# Mutating a nanobody against a cyclic nucleotide-binding protein

The target is a cyclic nucleotide-binding domain-containing protein from Hyphomicrobiales, possibly a single domain of it: MSLESDMEVLGEVPLFQELSRDQLRLLAFGAEHRALRAGEILFRAEARADAGFVVASGEVHLVEGEGEERRIAMTVGRGTLLGEMALMADTRRPSSAVTATDCDFIRISRPLFRRMLQEYPEIAVILHQRIRDDFLAMAHRILELNDVFDYDEDDDTPAGPRE

The binder starts as this nanobody: QVQLQESGGGSVQAGGSLTLSCAASGYIDRIRAMGWFRQAPGKENEGVAAIGVFSGRTTYADSVKGRFTISRDNAKDTVYLRMNSLKPEDTAIYYCASGRNANLLRTTPNYWGQGTQVTVSS

Structure prediction before any mutation:
């Protein structure tokens, strides 16, 4: 893989559209490549997350739920950043990631991302806010999917009848 | 902040060729891709072709594959669309576009040119 090819893949990630060319190059240069065959686990739900992964090629299943409720929640491909919250904070994986095909990944560790922010502090506030906003948007979608009538037990705000 | 200047549009007979060009200027450090969209009368904008600024990776709409070729002159921040075997269905206003996401055709471009008319007569 060339540096330019890695920069191209990273440039498909929406979060990184705020980066300058030099900032993107820093990520590409410091990142690690990882290849998995179809059916392998990239990370497991509830595992401690220390890196984000960009899908450079192939397809990945995101598996949600436990026990009898395990299901493939979505399938993602090239240009998807998995675990963007892990770039900023010590978190746990909300789902398992299992390859659907042979895949190549670009692994961006939290130390690498933190070094980029330290080298280029002018972008740090923008990226921190963007990641927080992305996380909040994802959490709101998950809550909406879990609620049929919104006010049974886990909602402090009344929702009207839906019919 | 990014200016895109198209040229090269015009009229040709079916089966003919045209080459469009687009020069980018201004604050181009964060553009990731440049490319072309088109809008025929009464239709929605559709992506035609795109080229990535780092690796030169190209993508094309199915309707133009094999007939159109996008290329980039890295030294001049200029992209070209060579359109061969033109059909009346290719008649449209062609817009240069660029974006901060390298997947230009599947995302909303951030910057647009003024458009240039391409007319293909039977």
């Amino acid at each position: 893989m060339s540096l330019e090819s890695d920069m191209e893949v990273l440039g498909e990630v929406p979060l990184f559209q705020e980066l300058s060319r030099d900032q993107l190059r820093l990520l590409a240069f410091g990142a690690e490549h990882r290849a998995l065959r179809a059916g392998e686990i990239l990370f497991r739900a509830e595992a401690r997350a220390d890196a984000g992964f960009v899908v450079a090629s192939g397809e990945v299943h995101l598996v949600e739920g436990e026990g009898e409720e395990r299901r493939i929640a979505m399938t993602v491909g090239r240009g998807t950043l998995l675990g963007e919250m892990a770039l900023m904070a010590d978190t746990r994986r909300p789902s398992s990631a299992v390859t659907a095909t042979d895949c190549d990944f670009i692994r961006i560790s939290r130390p690498l991302f933190r070094r980029m922010l330290q080298e280029y502090p002018e972008i740090a506030v923008i990226l921190h806010q963007r990641i927080r906003d992305d996380f909040l948007a994802m959490a709101h979608r998950i809550l909406e999917l879990n609620d049929v009538f919104d006010y049974d037990e886990d909602d402090d705000t009344p929702a009207g009848p839906r019919e | 902040q990014v200016q895109l200047q198209e040229s090269g549009g015009g009229s040709v007979q079916a089966g003919g060729s045209l080459t469009l060009s687009c020069a980018a200027s201004g604050y181009i450090d964060r553009i990731r891709a440049m490319g072309w969209f088109r809008q025929a009368p009464g239709k929605e904008n559709e992506g035609v072709a795109a080229i990535g600024v780092f690796s030169g990776r190209t993508t094309y709409a199915d309707s133009v594959k094999g007939r159109f070729t996008i290329s980039r002159d890295n030294a001049k921040d200029t992209v070209y669309l060579r359109m061969n075997s033109l059909k009346p269905e290719d008649t449209a206003i062609y817009y240069c576009a660029s974006g901060r996401n390298a997947n230009l055709l599947r995302t909303t471009p951030n910057y647009w040119g003024q458009g240039t008319q391409v007319t293909v007569s039977s």

The site combines helix and loop. The target offers acidic Glu4, Glu8, Glu12 and Glu18, nonpolar Met7 and Leu24, and accessible backbone from Phe16 to Leu19. The binder's CDR1 loop meets that backbone, CDR2 lies against target Glu8, and CDR3 reaches target Gly11, Glu12 and Gln17. Numbering is sequential along each chain, with no antibody scheme.

All structures and binding changes here come from computer prediction, and none from laboratory measurement. Each step mutates the best design so far, called the parent.

## 1. D29P and S55E

What happens with a proline in CDR1 and a glutamate in CDR2?

Prediction: The pair is strongly disfavored by the calculation. In the parent, binder Asp29 rests on target Ser20, while binder Ser55 touches target Glu4 and hydrogen-bonds to Glu8. The mutant cannot be placed reliably. A new carboxylate among those glutamates probably meets repulsion, though the proline may also distort CDR1.

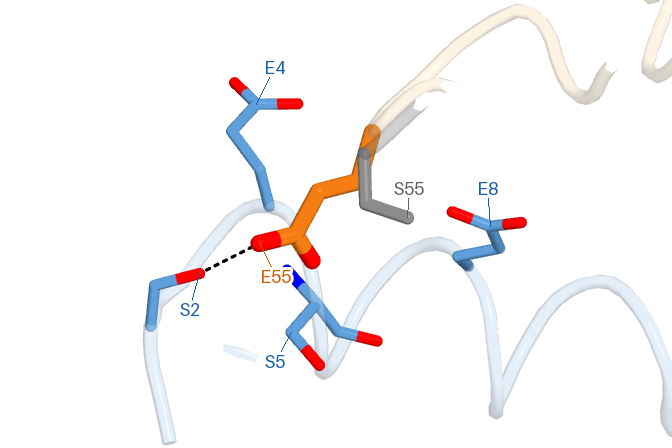
S55E near target Ser2, Glu4, Ser5 and Glu8, with the old side chain gray, the new one orange and target residues blue. Dashes in these pictures mark polar contacts in a single prediction; the text counts only contacts that most of the models share.

## 2. S55V and R100K

What about valine at that CDR2 position, with lysine in CDR3?

Prediction: This design comes out far ahead and becomes the parent. Binder Val55 gives up serine's side-chain hydrogen bond to target Glu8, keeps the backbone one, and extends its packing to target Ser5. Binder Lys100 touches target Gln17, as arginine does, and adds a salt bridge to Glu18. CDR1 also gains contacts with target Glu18 and Arg21. Both packing and charge pairing plausibly help, but their shares cannot be separated.

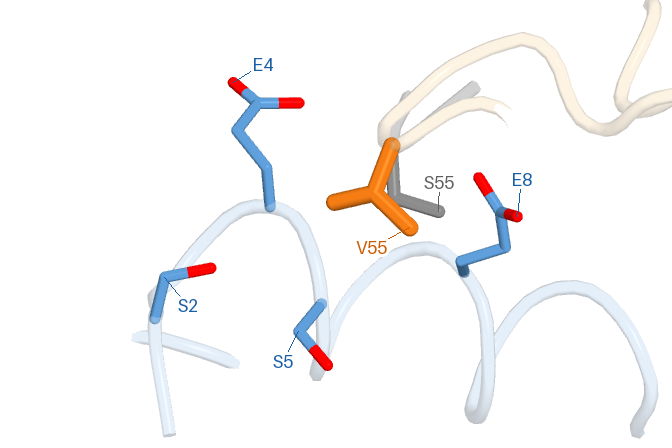
S55V beside target Ser2, Glu4, Ser5 and Glu8.

## 3. V53T

Does a hydroxyl in place of a methyl matter at this CDR2 position?

Prediction: V53T is inferior by the score and is dropped. Either residue only grazes target Glu8 and Arg21. Elsewhere, binder Arg57 gains a salt bridge to target Glu12, but binder Ile28 loses its backbone hydrogen bond to target Arg21, and binder Asp29 leaves target Ser20. The cost may therefore be indirect.

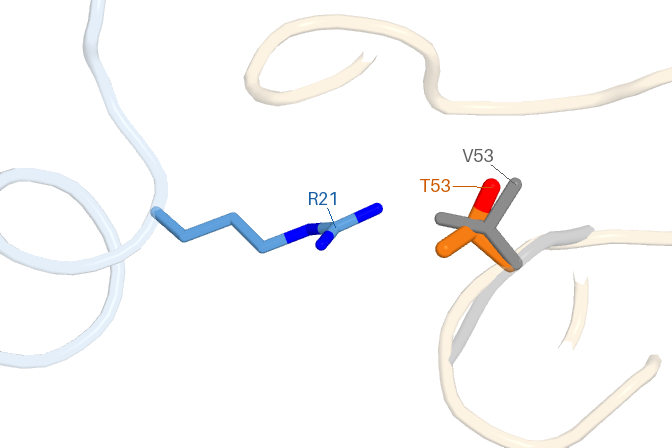
V53T with target Arg21.

## 4. R30S and G52D

Suppose a CDR1 arginine becomes serine and a CDR2 glycine becomes aspartate?

Prediction: The mutant falls far behind the parent. Binder Arg30 lies against target Glu18 and hydrogen-bonds to its backbone, while binder Gly52 just brushes target Glu8. No dependable complex emerges after mutation. Serine may be too short to replace arginine, and aspartate may crowd or repel target Glu8.

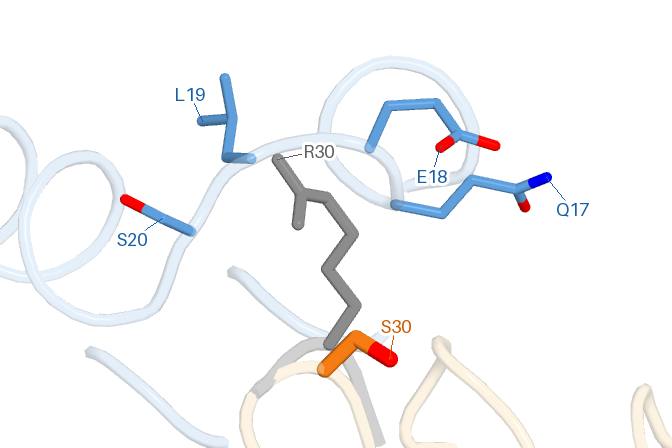
R30S laid onto the parent's pose, near target Gln17, Glu18, Leu19 and Ser20.

## 5. R32N and R57I

How do asparagine and isoleucine compare with arginines in CDR1 and CDR2?

Prediction: Together they are predicted to be highly deleterious. Binder Arg32 touches target Gly11 and hydrogen-bonds to the backbone of Phe16, Gln17 and Leu19. Binder Arg57 bonds through its backbone to target Glu8 and sits against the like-charged target Arg78. The mutant's placement is uncertain. Any relief of repulsion seems outweighed, perhaps because asparagine cannot reach the target loop.

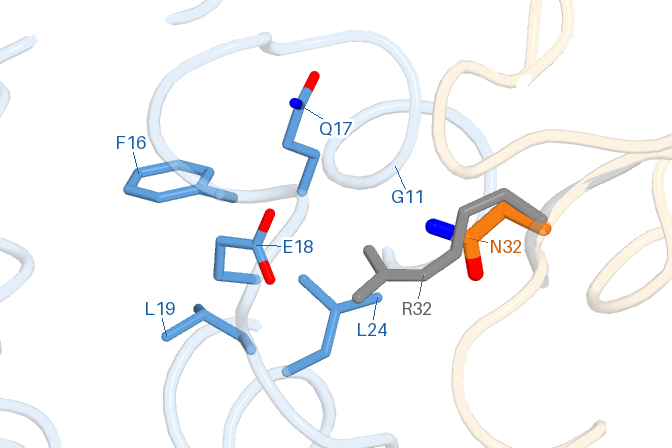
R32N superimposed on the parent's pose, with target Gly11, Phe16 to Leu19, and Leu24.

## 6. D29G, G56F and R57Y

What follows from a glycine in CDR1 and two aromatic rings in CDR2?

Prediction: The calculation heavily disfavors the trio. In the parent, binder Asp29 contacts target Ser20 and hydrogen-bonds with Arg21, and the backbones of binder Gly56 and Arg57 bond to target Glu8. The variant finds no convincing position. The rings might disturb the CDR2 turn, or glycine might loosen CDR1.

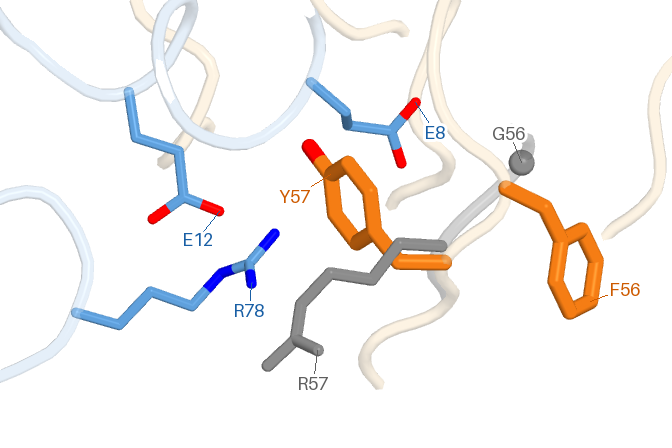
G56F and R57Y placed on the parent's pose, with target Glu8, Glu12 and Arg78.

## 7. R32K

Does it matter which positive side chain occupies position 32 in CDR1?

Prediction: Lysine is superior by the score, and R32K is carried forward. Binder Lys32 keeps the hydrogen bonds to the backbone of target Gln17 and Leu19, drops the one to Phe16, and leans on target Leu24 instead of Gly11. Binder Asp29 trades its earlier contacts with target Arg21 for a backbone-to-backbone bond. Binder Val53 and Lys100 gain packing on target Arg21 and Glu18, respectively. Lysine's compact amine may fit among the loop's carbonyls more easily than a broad guanidinium.

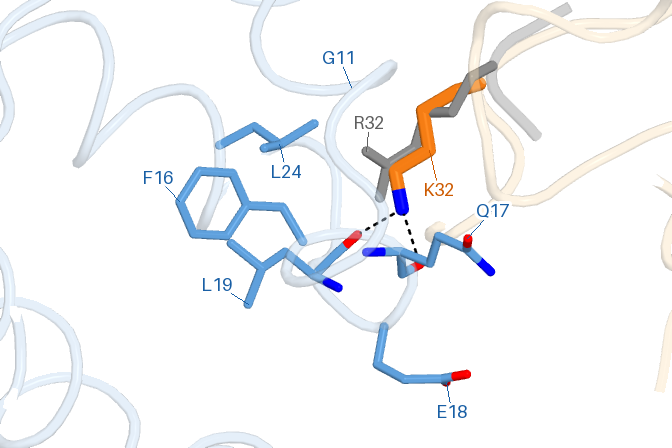
R32K among target Gly11, Phe16 to Leu19, and Leu24.

## 8. F54S

What if the CDR2 phenylalanine becomes serine?

Prediction: F54S comes out far behind. Binder Phe54 nestles among target Met7, Leu24, Glu4, Glu8 and Arg21, whereas the serine variant has no trustworthy docking. Since this mutation stands alone, the loss belongs to position 54. The ring probably covers nonpolar surface, including the carbon stems of charged residues, that serine leaves bare.

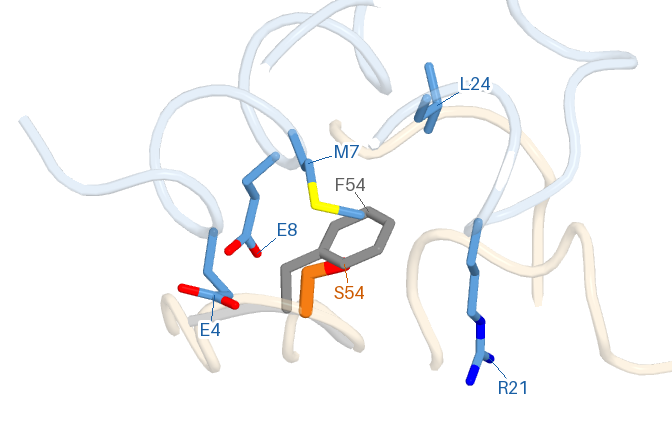
F54S overlaid on the parent's pose, amid target Glu4, Met7, Glu8, Arg21 and Leu24.

## 9. F54Y

And what if it becomes tyrosine?

Prediction: F54Y is predicted to be about neutral, so the parent keeps phenylalanine. Binder Tyr54 touches the same neighbors and adds a backbone hydrogen bond to target Glu8. Binder Lys32 gains packing on target Gly11 and Gln17, while CDR1 loses backbone bonds to target Arg21. The ring appears to be what counts, with the hydroxyl merely tolerated.

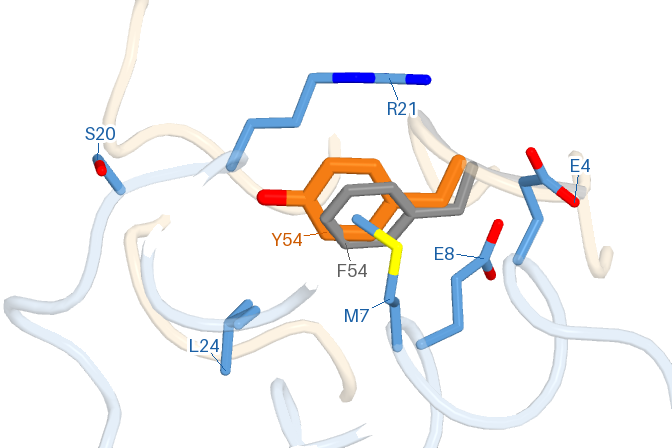
F54Y with target Glu4, Met7, Glu8, Ser20, Arg21 and Leu24.

## 10. I31S and K32L

How does CDR1 respond to serine and leucine side by side?

Prediction: The result is far inferior by the score. Binder Ile31 bonds through its backbone to target Arg21, and binder Lys32 donates hydrogen bonds to the backbone of target Gln17 and Leu19. The mutant's orientation is unresolved. Leucine's side chain has no donor, a likely cause, although serine could also unsettle the loop.

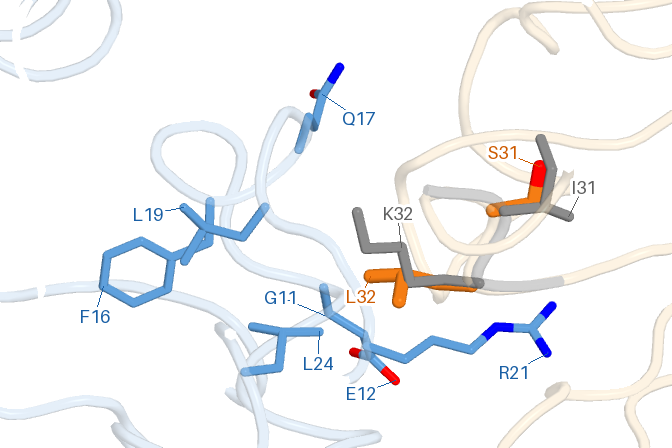
K32L and I31S on the parent's pose, with target residues including Gln17, Leu19, Arg21 and Leu24.

## 11. R30G and K32Y

What do glycine and tyrosine do in place of CDR1's positive residues?

Prediction: They are strongly disfavored by the calculation. The parent's Arg30 forms a salt bridge with target Glu18 and bonds to its backbone, while binder Lys32 holds the neighboring target backbone. No clear binding mode remains. Losing both charges beside an acidic loop may explain this, as may tyrosine's bulk.

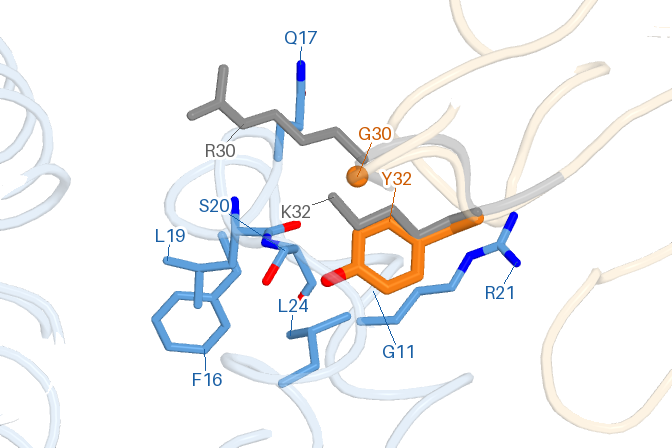
K32Y and R30G laid onto the parent's pose, with target residues including Gln17, Leu19, Ser20 and Leu24.

## 12. R30K, A102G and R106G

What comes of a lysine in CDR1 and two glycines in CDR3?

Prediction: The set is favored by the calculation, and all three mutations enter the parent. Binder Lys30 retains the packing and salt bridge with target Glu18, without arginine's bond to its backbone. Binder Gly102 keeps the backbone-to-backbone bond with target Gly11 but sheds alanine's packing on Gly11 and Glu12. Binder position 106 has no lasting target contact before or after.

Elsewhere, binder Lys32 gains contact with target Gly11 and binder Phe54 gains a backbone bond to target Glu8, while binder Ile31 loses its bond to target Arg21. These exchanges do not clearly explain the gain, and no single mutation can take the credit.

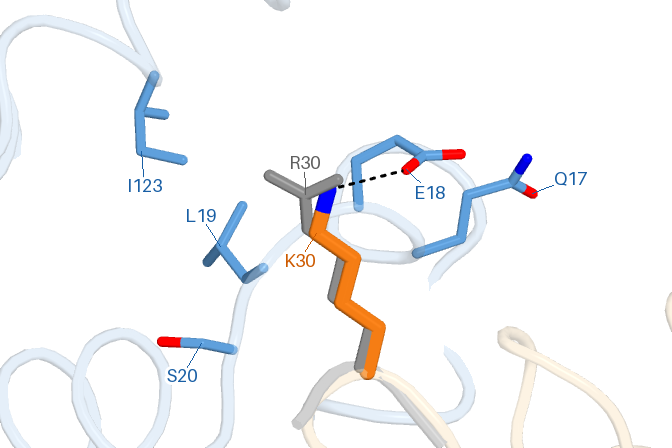
R30K with target Gln17 to Ser20 and Ile123.

## 13. K30G and G102Y

What if CDR1 gives up a side chain while CDR3 acquires one?

Prediction: This variant lands far behind the parent. Binder Lys30 pairs with target Glu18, and binder Gly102 lies backbone to backbone with target Gly11. The mutant has no credible fit. Glycine cannot form the salt bridge, and tyrosine may be too large for so close an approach.

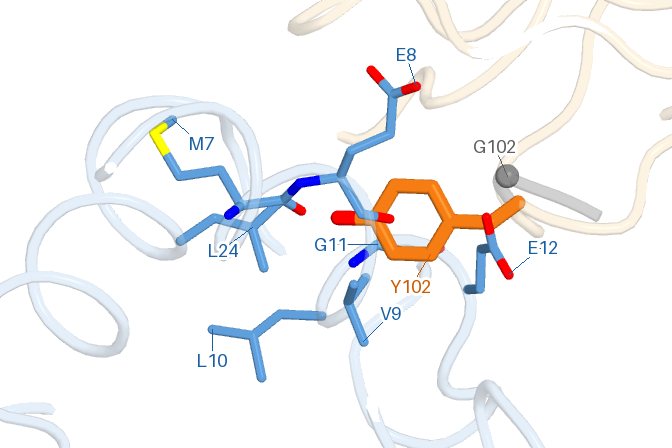
G102Y set on the parent's pose, near target Met7 to Glu12 and Leu24.

## 14. G56P

How does proline compare with glycine in CDR2?

Prediction: G56P is predicted to be deleterious and is not kept. Binder Gly56 makes a backbone hydrogen bond to target Glu8, whereas Pro56 has no persistent contact. Binder Val55 and Arg57 lose their backbone bonds to that glutamate too. Proline lacks an amide hydrogen and restricts the chain, so it probably both removes a donor and misaligns its neighbors.

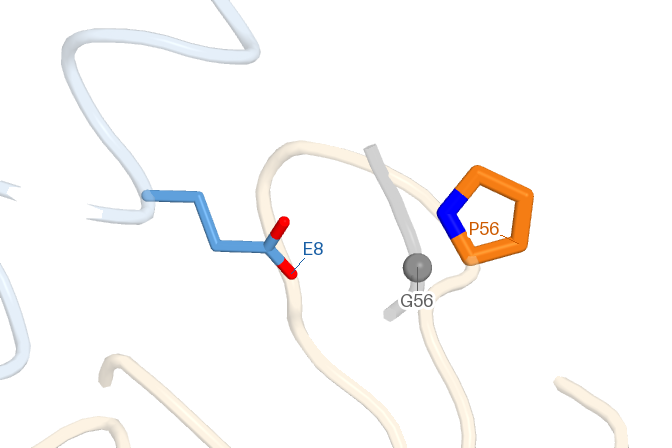
G56P beside target Glu8.

## 15. K30V and G52E

What is the effect of valine in CDR1 with glutamate in CDR2?

Prediction: By the score, the pair is greatly inferior. Binder Lys30 supplies a salt bridge to target Glu18, and binder Gly52 makes only glancing contact with target Glu8. The altered nanobody cannot be positioned with confidence. Valine has no charge to offer, and glutamate may repel target Glu8. As in step 4, both positions change together, so either could be responsible.

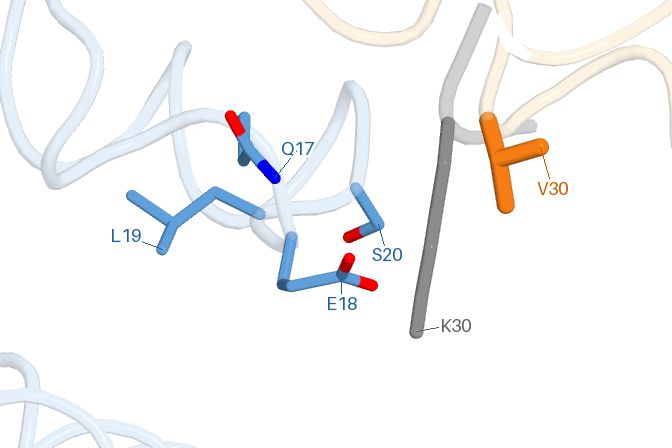
K30V superimposed on the parent's pose, near target Gln17 to Ser20.

## 16. K32S

How does a small hydrogen-bond donor fare at position 32 in CDR1?

Prediction: K32S is sharply disfavored by the calculation, and the parent stands. Binder Lys32 lies against target Gly11 and Leu24 and bonds to the backbone of Gln17 and Leu19. With serine, no reliable arrangement is found. This lone mutation suggests that a donor also needs length, positive charge or both.

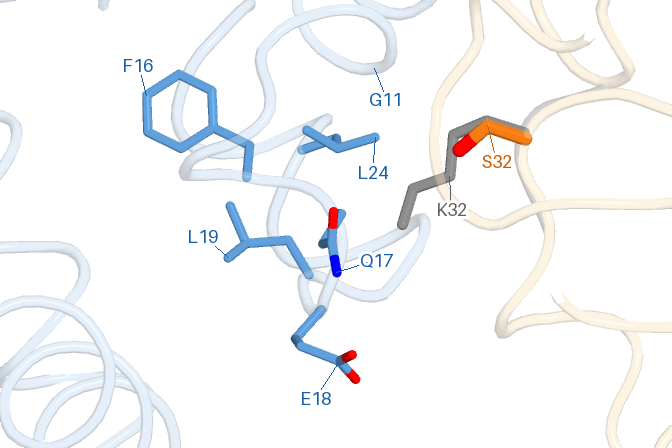
K32S on the parent's pose, with target Gly11, Phe16 to Leu19, and Leu24.

## What does this target want from a binder?

The best design is the one from step 12. It carries R30K, R32K, S55V, R100K, A102G and R106G, and comes out far ahead of the start in the prediction, with a confidently modelled interface.

Its sequence is: QVQLQESGGGSVQAGGSLTLSCAASGYIDKIKAMGWFRQAPGKENEGVAAIGVFVGRTTYADSVKGRFTISRDNAKDTVYLRMNSLKPEDTAIYYCASGKNGNLLGTTPNYWGQGTQVTVSS

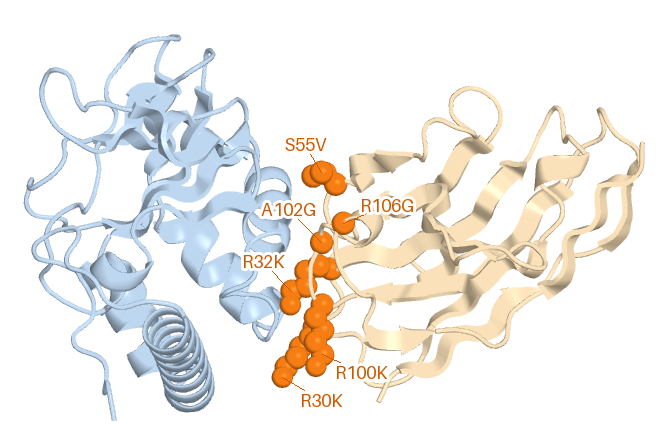
The whole final complex, target pale blue and binder pale orange, with side chains that differ from the start as orange spheres.

The predictions most clearly favor an aromatic ring at binder position 54, over target Met7 and Leu24, and a long positive side chain at 32, reaching the backbone of target Gln17 and Leu19. Phenylalanine and tyrosine serve about equally at 54, while lysine is preferred to arginine at 32.

They also favor a CDR2 backbone that wraps target Glu8, with glycine over proline at binder position 56 and valine over threonine at 53. Combined mutations give less direct support for binder Val55, for lysines at 30 and 100 pairing with target Glu18, and for a small residue at 102 against target Gly11.

The predictions disfavor serine at binder position 32 or 54. They also disfavor every tested combination that removes the positive charge at 30 or 32, or that puts an acid at 52 or 55, close to target Glu8.